Interviewer: The target is a pyridoxamine 5'-phosphate oxidase family protein from a Spirochaetales bacterium: MTAHDFMEKFRLMLEDTQSGILATTDSEGYPNMRYMTPTLVPGKDGLLYAVTAQHFPKVTDIAKNSRVSWLFTAARTREVYSLRGLIRVIDNPRFKSEILEQLGKGLETFWKLNEDPSLLVCLETVLESAEYFNPKTAEKSQVSFAS

The starting design is an 83-residue minibinder: SSSRELERAWRRFKREMRRLFREIRRLARESGGDADMFVNPRGSLILDVAFNPGSPNAARIAALIARAFRARRRYRRRLARLA

Where do they meet?

Designer: Every structure and binding outcome here is computed, not measured. The binder's second strand pairs with the target around Tyr35, while its first strand and first helix meet the target loop holding Phe110 to Asn114. Each trial is compared with the best design so far, the reference.

Interviewer: Suppose L6R/D36E is present. Does this become a poorer binder?

Designer: Yes, a poorer one, as predicted. Binder position 6 makes no lasting contact either way. On the first strand, Glu36 reaches target Ala53 but loses the aspartate's hydrogen bond to target Asn114. Binder Phe51 also loses hold of target Met33. Neither substitution is isolated.

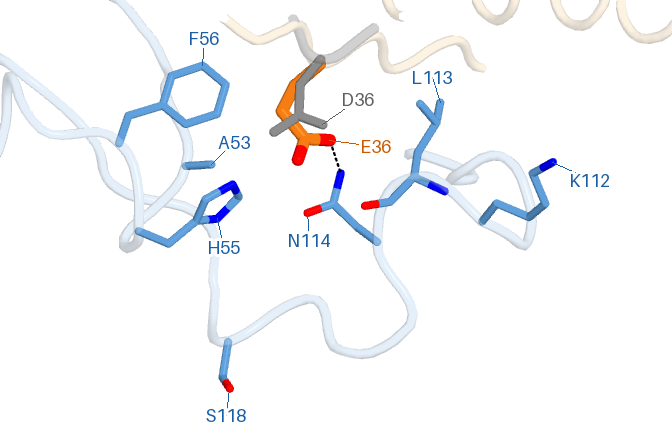
D36E beside target Ala53, Phe56 and Asn114, with the old side chain gray, the new orange and the target blue. Throughout, dashed lines are the polar contacts of just the one model drawn; the description keeps to bonds found in a majority of the models.

Interviewer: How does binding shift, if at all, with F38W?

Designer: It shifts upward in the prediction, giving a new reference. This first-strand residue keeps target Leu120 and trades Lys112 for Ala53 and Phe110. The larger ring probably fills this hydrophobic patch better.

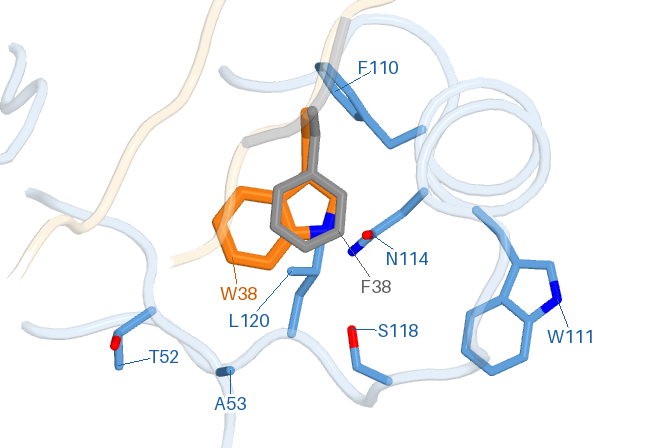
F38W with target Ala53, Phe110 and Leu120.

Interviewer: I61E/R76E: good idea or bad?

Designer: Good; predicted affinity rises, and both are carried forward. On the second helix, position 61 only grazes target Tyr35, before and after. Glu76 forms a salt bridge with target Lys105, where arginine had no stable partner. That charge pairing is the likelier cause, though not isolated.

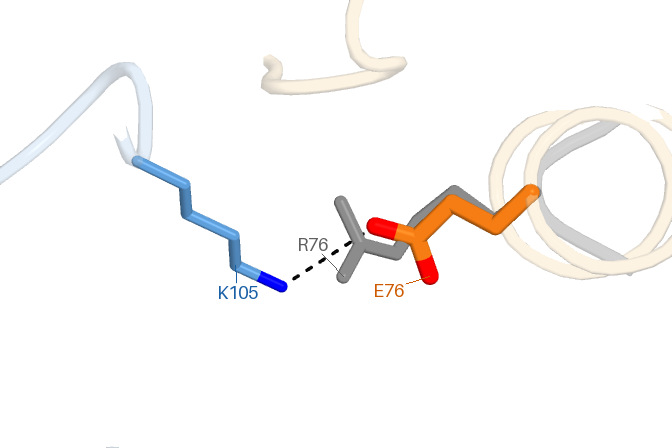
R76E with target Lys105.

Interviewer: If I order F21L, does it bind better or worse than the reference?

Designer: Neither; it's predicted to be about the same, so the reference stays. On the first helix, leucine keeps target Leu113 but loses Asn114, suggesting the aromatic ring is dispensable.

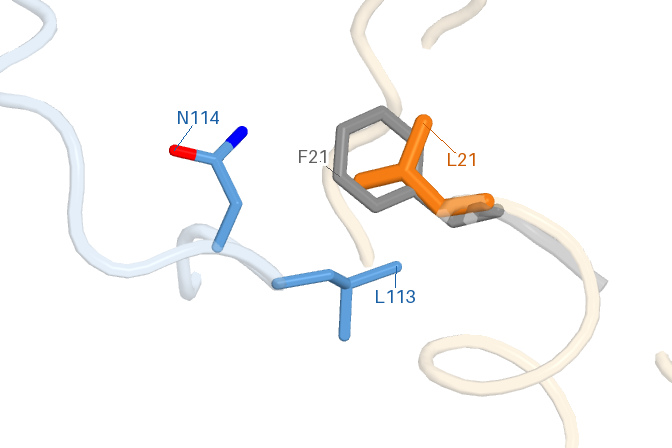
F21L with target Leu113 and Asn114.

Interviewer: Predict the consequence of V39I/R42E/L47Y/E76F for target engagement.

Designer: Probably far weaker engagement. Ile39 preserves the valine's contacts, while second-strand Tyr47 gives up target Met36 for Tyr35 and a hydrogen bond to Ser19. Binder positions 42 and 76 lose their salt bridges to target Glu108 and Lys105. Those losses may contribute, but the blame can't be divided.

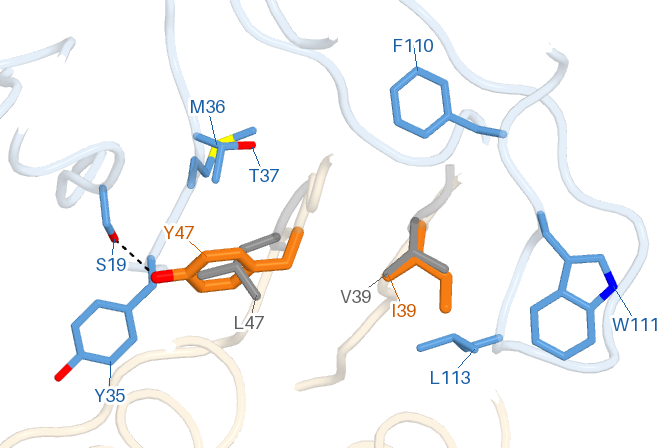
L47Y and V39I with target Ser19, Tyr35, Thr37 and Leu113.

Interviewer: Suppose we have F51W/R72H. Is the binder poorer?

Designer: Yes, far poorer in the model. In the loop after the second strand, Trp51 keeps target Ile21, Met33 and Tyr35 but loses Arg34. On the second helix, His72 lacks the arginine's hydrogen bond to target Gln18. Either change could be responsible.

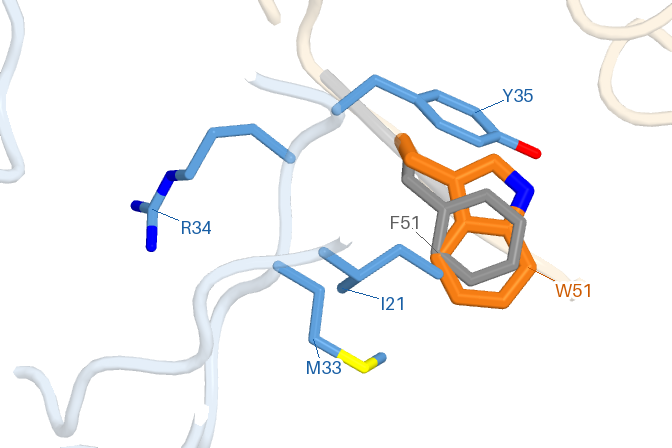
F51W with target Ile21, Met33, Arg34 and Tyr35.

Interviewer: Can you tell me how binding shifts with F21L/P41F/P53G/F69M?

Designer: Predicted binding shifts downward. F21L was neutral alone, which points toward the others. In the binder's loops, position 41 moves from target Glu108 to Leu107, and Gly53 loses the proline's contact with target Met33. Second-helix Met69 merely brushes target Gln18 and Ser19, where phenylalanine rested.

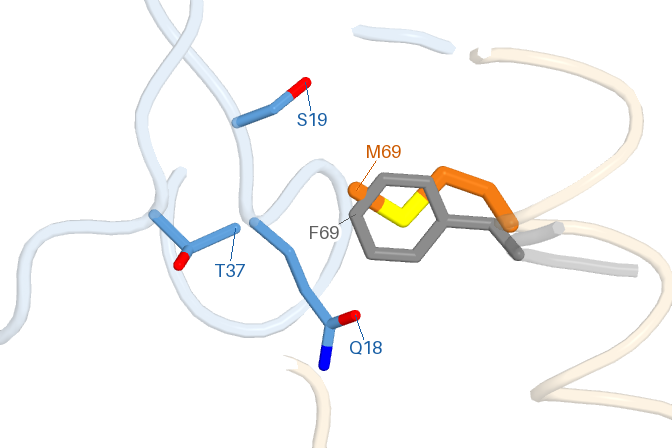
F69M with target Gln18, Ser19 and Thr37.

Interviewer: Is D48M/E76L a good idea for binding?

Designer: A bad one; modelled binding drops. Second-strand Met48 touches more of the target, adding Arg34 and Met36, but cannot replace the aspartate's hydrogen bond to Thr52 or salt bridge to Lys58. Leu76 gives up the bridge to target Lys105. Extra packing apparently doesn't repay those polar losses.

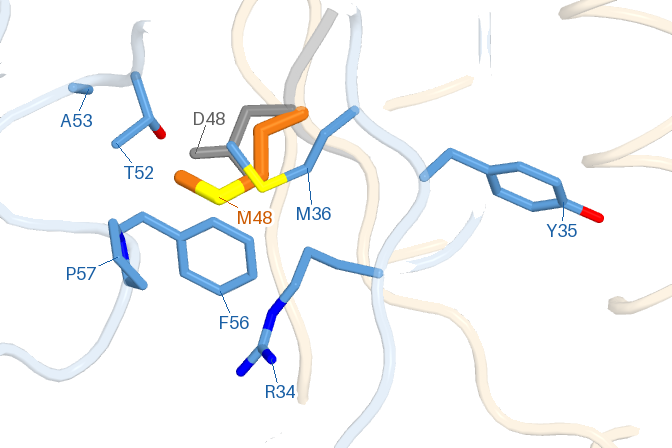
D48M with target Arg34, Met36, Thr52 and Phe56.

Interviewer: Say I order D36E/R42L/S44G/R72Q. Better or worse?

Designer: Better, by prediction, and all of it enters the reference. Glu36 keeps the salt bridge the aspartate has by now with target Lys112. In the loop between the strands, Leu42 trades target Glu108 for packing against Lys105 and Leu107. Gly44 loses hydrogen bonds to the target backbone, though binder Asn40 gains one. Gln72 retains the bond to target Gln18 without placing a positive charge near Lys105, plausibly easing repulsion. No substitution earns sole credit, and D36E also appeared in a losing trial.

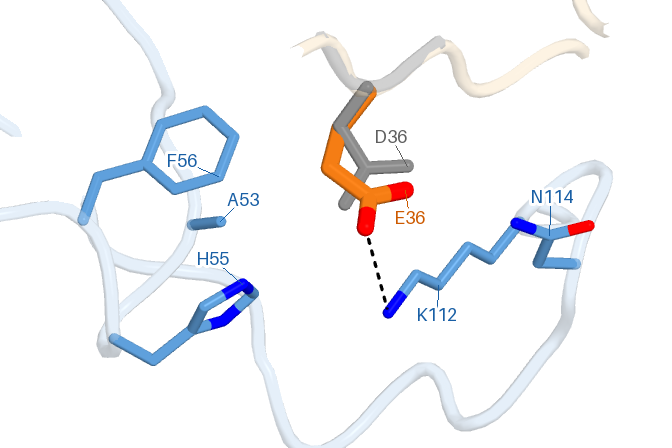
D36E with target Phe56 and Lys112.

Interviewer: What does A50F do to engagement?

Designer: Probably nothing, so it isn't kept. Like alanine, this second-strand phenylalanine only skims target Met33 and Arg34; the added bulk seems to find nothing to fill.

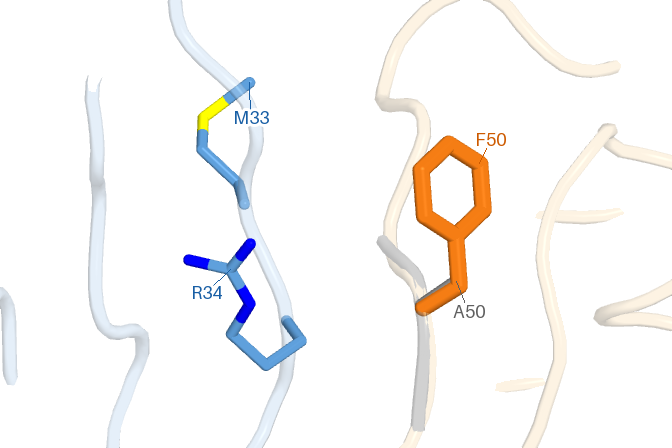
A50F with target Met33 and Arg34.

Interviewer: Suppose R25Q/W38H/L42D/Q72A is present. Does binding suffer?

Designer: Yes, it's expected to. His38 loses the tryptophan's contacts with target Ala53 and Trp111, Asp42 loses target Lys105, and Ala72 cannot hydrogen-bond to target Gln18. First-helix position 25 was only marginally involved. Reduced hydrophobic packing is a plausible cause.

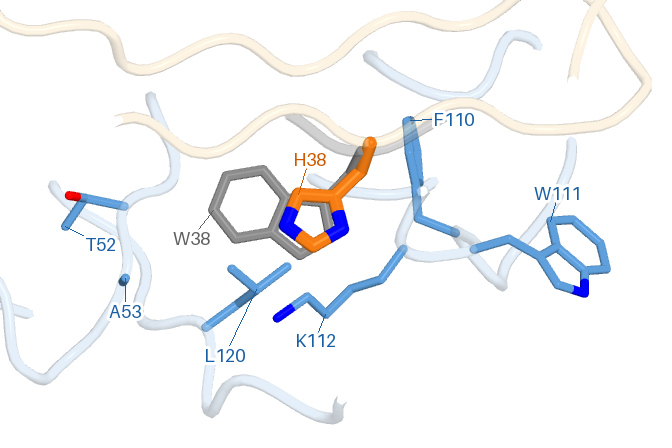
W38H with target Ala53, Phe110, Trp111 and Leu120.

Interviewer: Which way does W38I/I46Q shift binding?

Designer: Far downward, in the prediction. Ile38 keeps target Leu120 and picks up Leu107, but loses Ala53 and Phe110 through Lys112. Second-strand Gln46 hydrogen-bonds to target Thr37, abandoning the isoleucine's partners Val51, Leu103 and Phe110. Together they appear to hollow out the hydrophobic center of the interface.

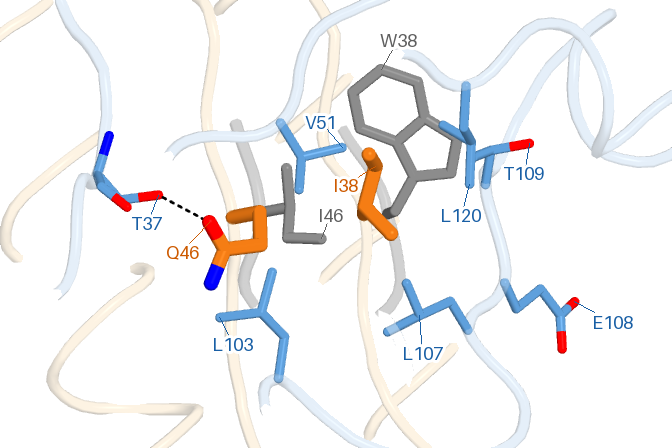
W38I and I46Q with target Thr37, Val51, Leu103 and Leu120.

Interviewer: F21Y/D34P: good or bad?

Designer: Neither; computed binding holds steady, and the reference stands. Tyr21 still lies against target Leu113 and Asn114, and Pro34, in the loop before the first strand, still meets target Phe56.

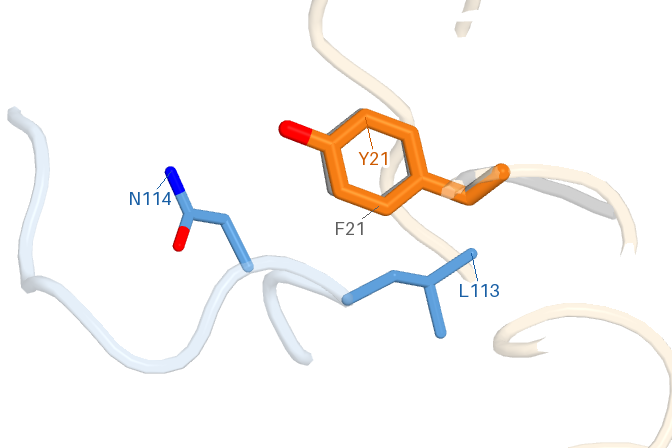
F21Y with target Leu113 and Asn114.

Interviewer: Would an I65F variant bind better or worse than the reference?

Designer: Worse; predicted binding drops. Both second-helix side chains contact target Tyr35, but with phenylalanine, binder Val49 loses its packing there and binder Leu47 loses target Met36. The ring may crowd the neighboring strand.

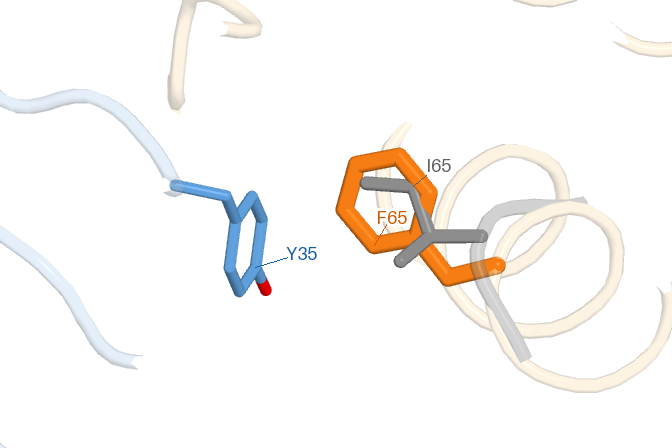
I65F with target Tyr35.

Interviewer: Predict the effect of F21Q/W38S on engagement.

Designer: Probably far weaker. The model can't place the binder reliably, so there are no new contacts to interpret. Small or polar side chains replace rings that covered target Leu113 and the Phe110 patch, which presumably removes too much hydrophobic surface.

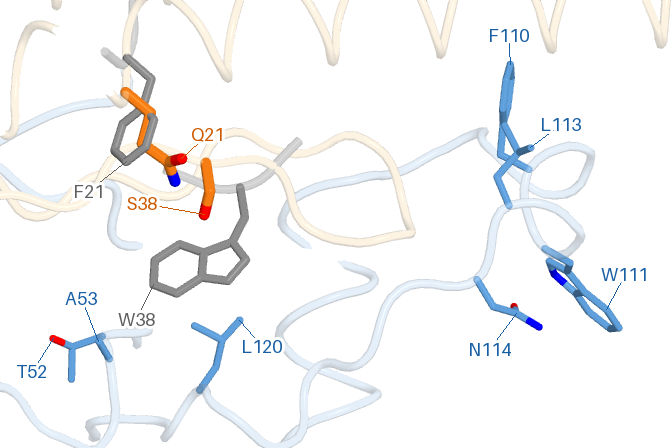
W38S and F21Q with target Phe110, Trp111, Leu113 and Leu120.

Interviewer: Suppose the substitution is F69N. A poorer binder?

Designer: Yes, the model says poorer. Asparagine hydrogen-bonds to target Ser19, but gives up the ring's packing across Gln18, Ser19 and Thr37. Even this polar surface seems to favor broad coverage.

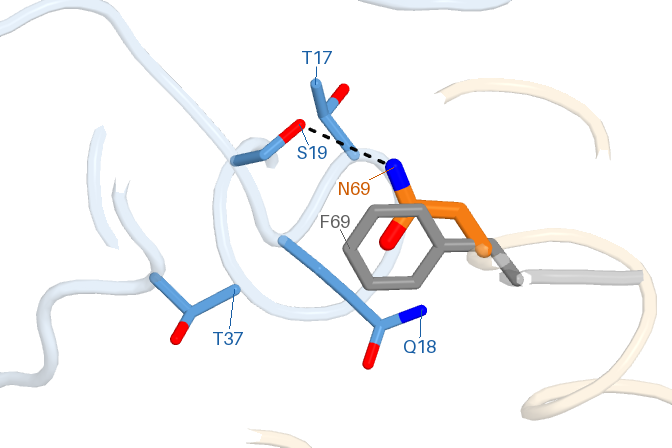
F69N with target Gln18, Ser19 and Thr37.

Interviewer: How does binding move with D34W/R73K?

Designer: Downward, as computed. Trp34 keeps target Phe56 and adds Arg34, while second-helix Lys73 loses the arginine's hydrogen bond to the backbone of target Asp16. Binder Leu47 also loses packing. Either substitution could be the cause.

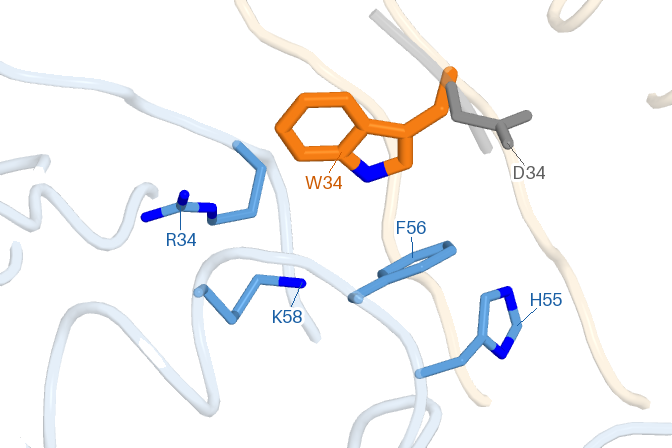
D34W with target Arg34 and Phe56.

Interviewer: Which design comes out best?

Designer: The one combining D36E/F38W/R42L/S44G/I61E/R72Q/R76E. It is predicted to bind far better than the start, with a confidently modelled interface. Its sequence is: SSSRELERAWRRFKREMRRLFREIRRLARESGGDAEMWVNPLGGLILDVAFNPGSPNAAREAALIARAFRAQRRYERRLARLA

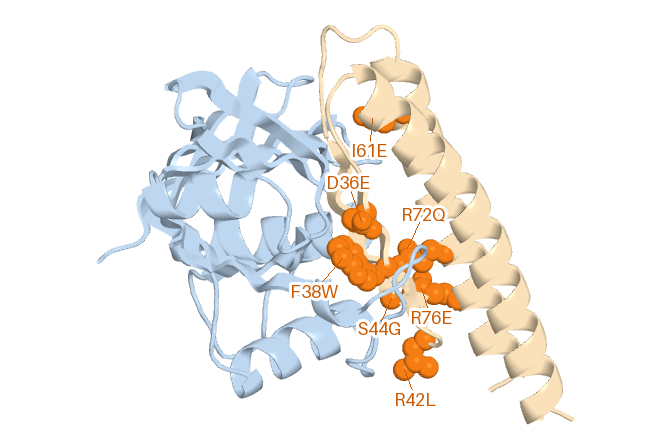
The final complex, target pale blue and binder pale orange, with side chains that differ from the start as orange spheres.

Interviewer: So what does this target want from a binder?

Designer: The predictions favor a hydrophobic center, with binder Trp38 against target Phe110, Trp111 and Leu120, and binder Ile46 against target Val51 and Leu103. Around it, binder positions 37, 39, 49 and 51 pair with the target's backbone. Single substitutions support tryptophan at 38, isoleucine over phenylalanine at 65, and phenylalanine over asparagine at 69. Position 21 accepts leucine or an aromatic ring.

Less certainly, since they changed in groups, the predictions favor binder Phe51 over target Met33, binder Asp48 and Glu76 facing target Lys58 and Lys105, a neutral hydrogen-bonding residue at 72, and arginine at 73. They argue against small or polar residues at 38 and 46, trading away those acids for hydrophobic side chains, and adding bulk beside target Tyr35.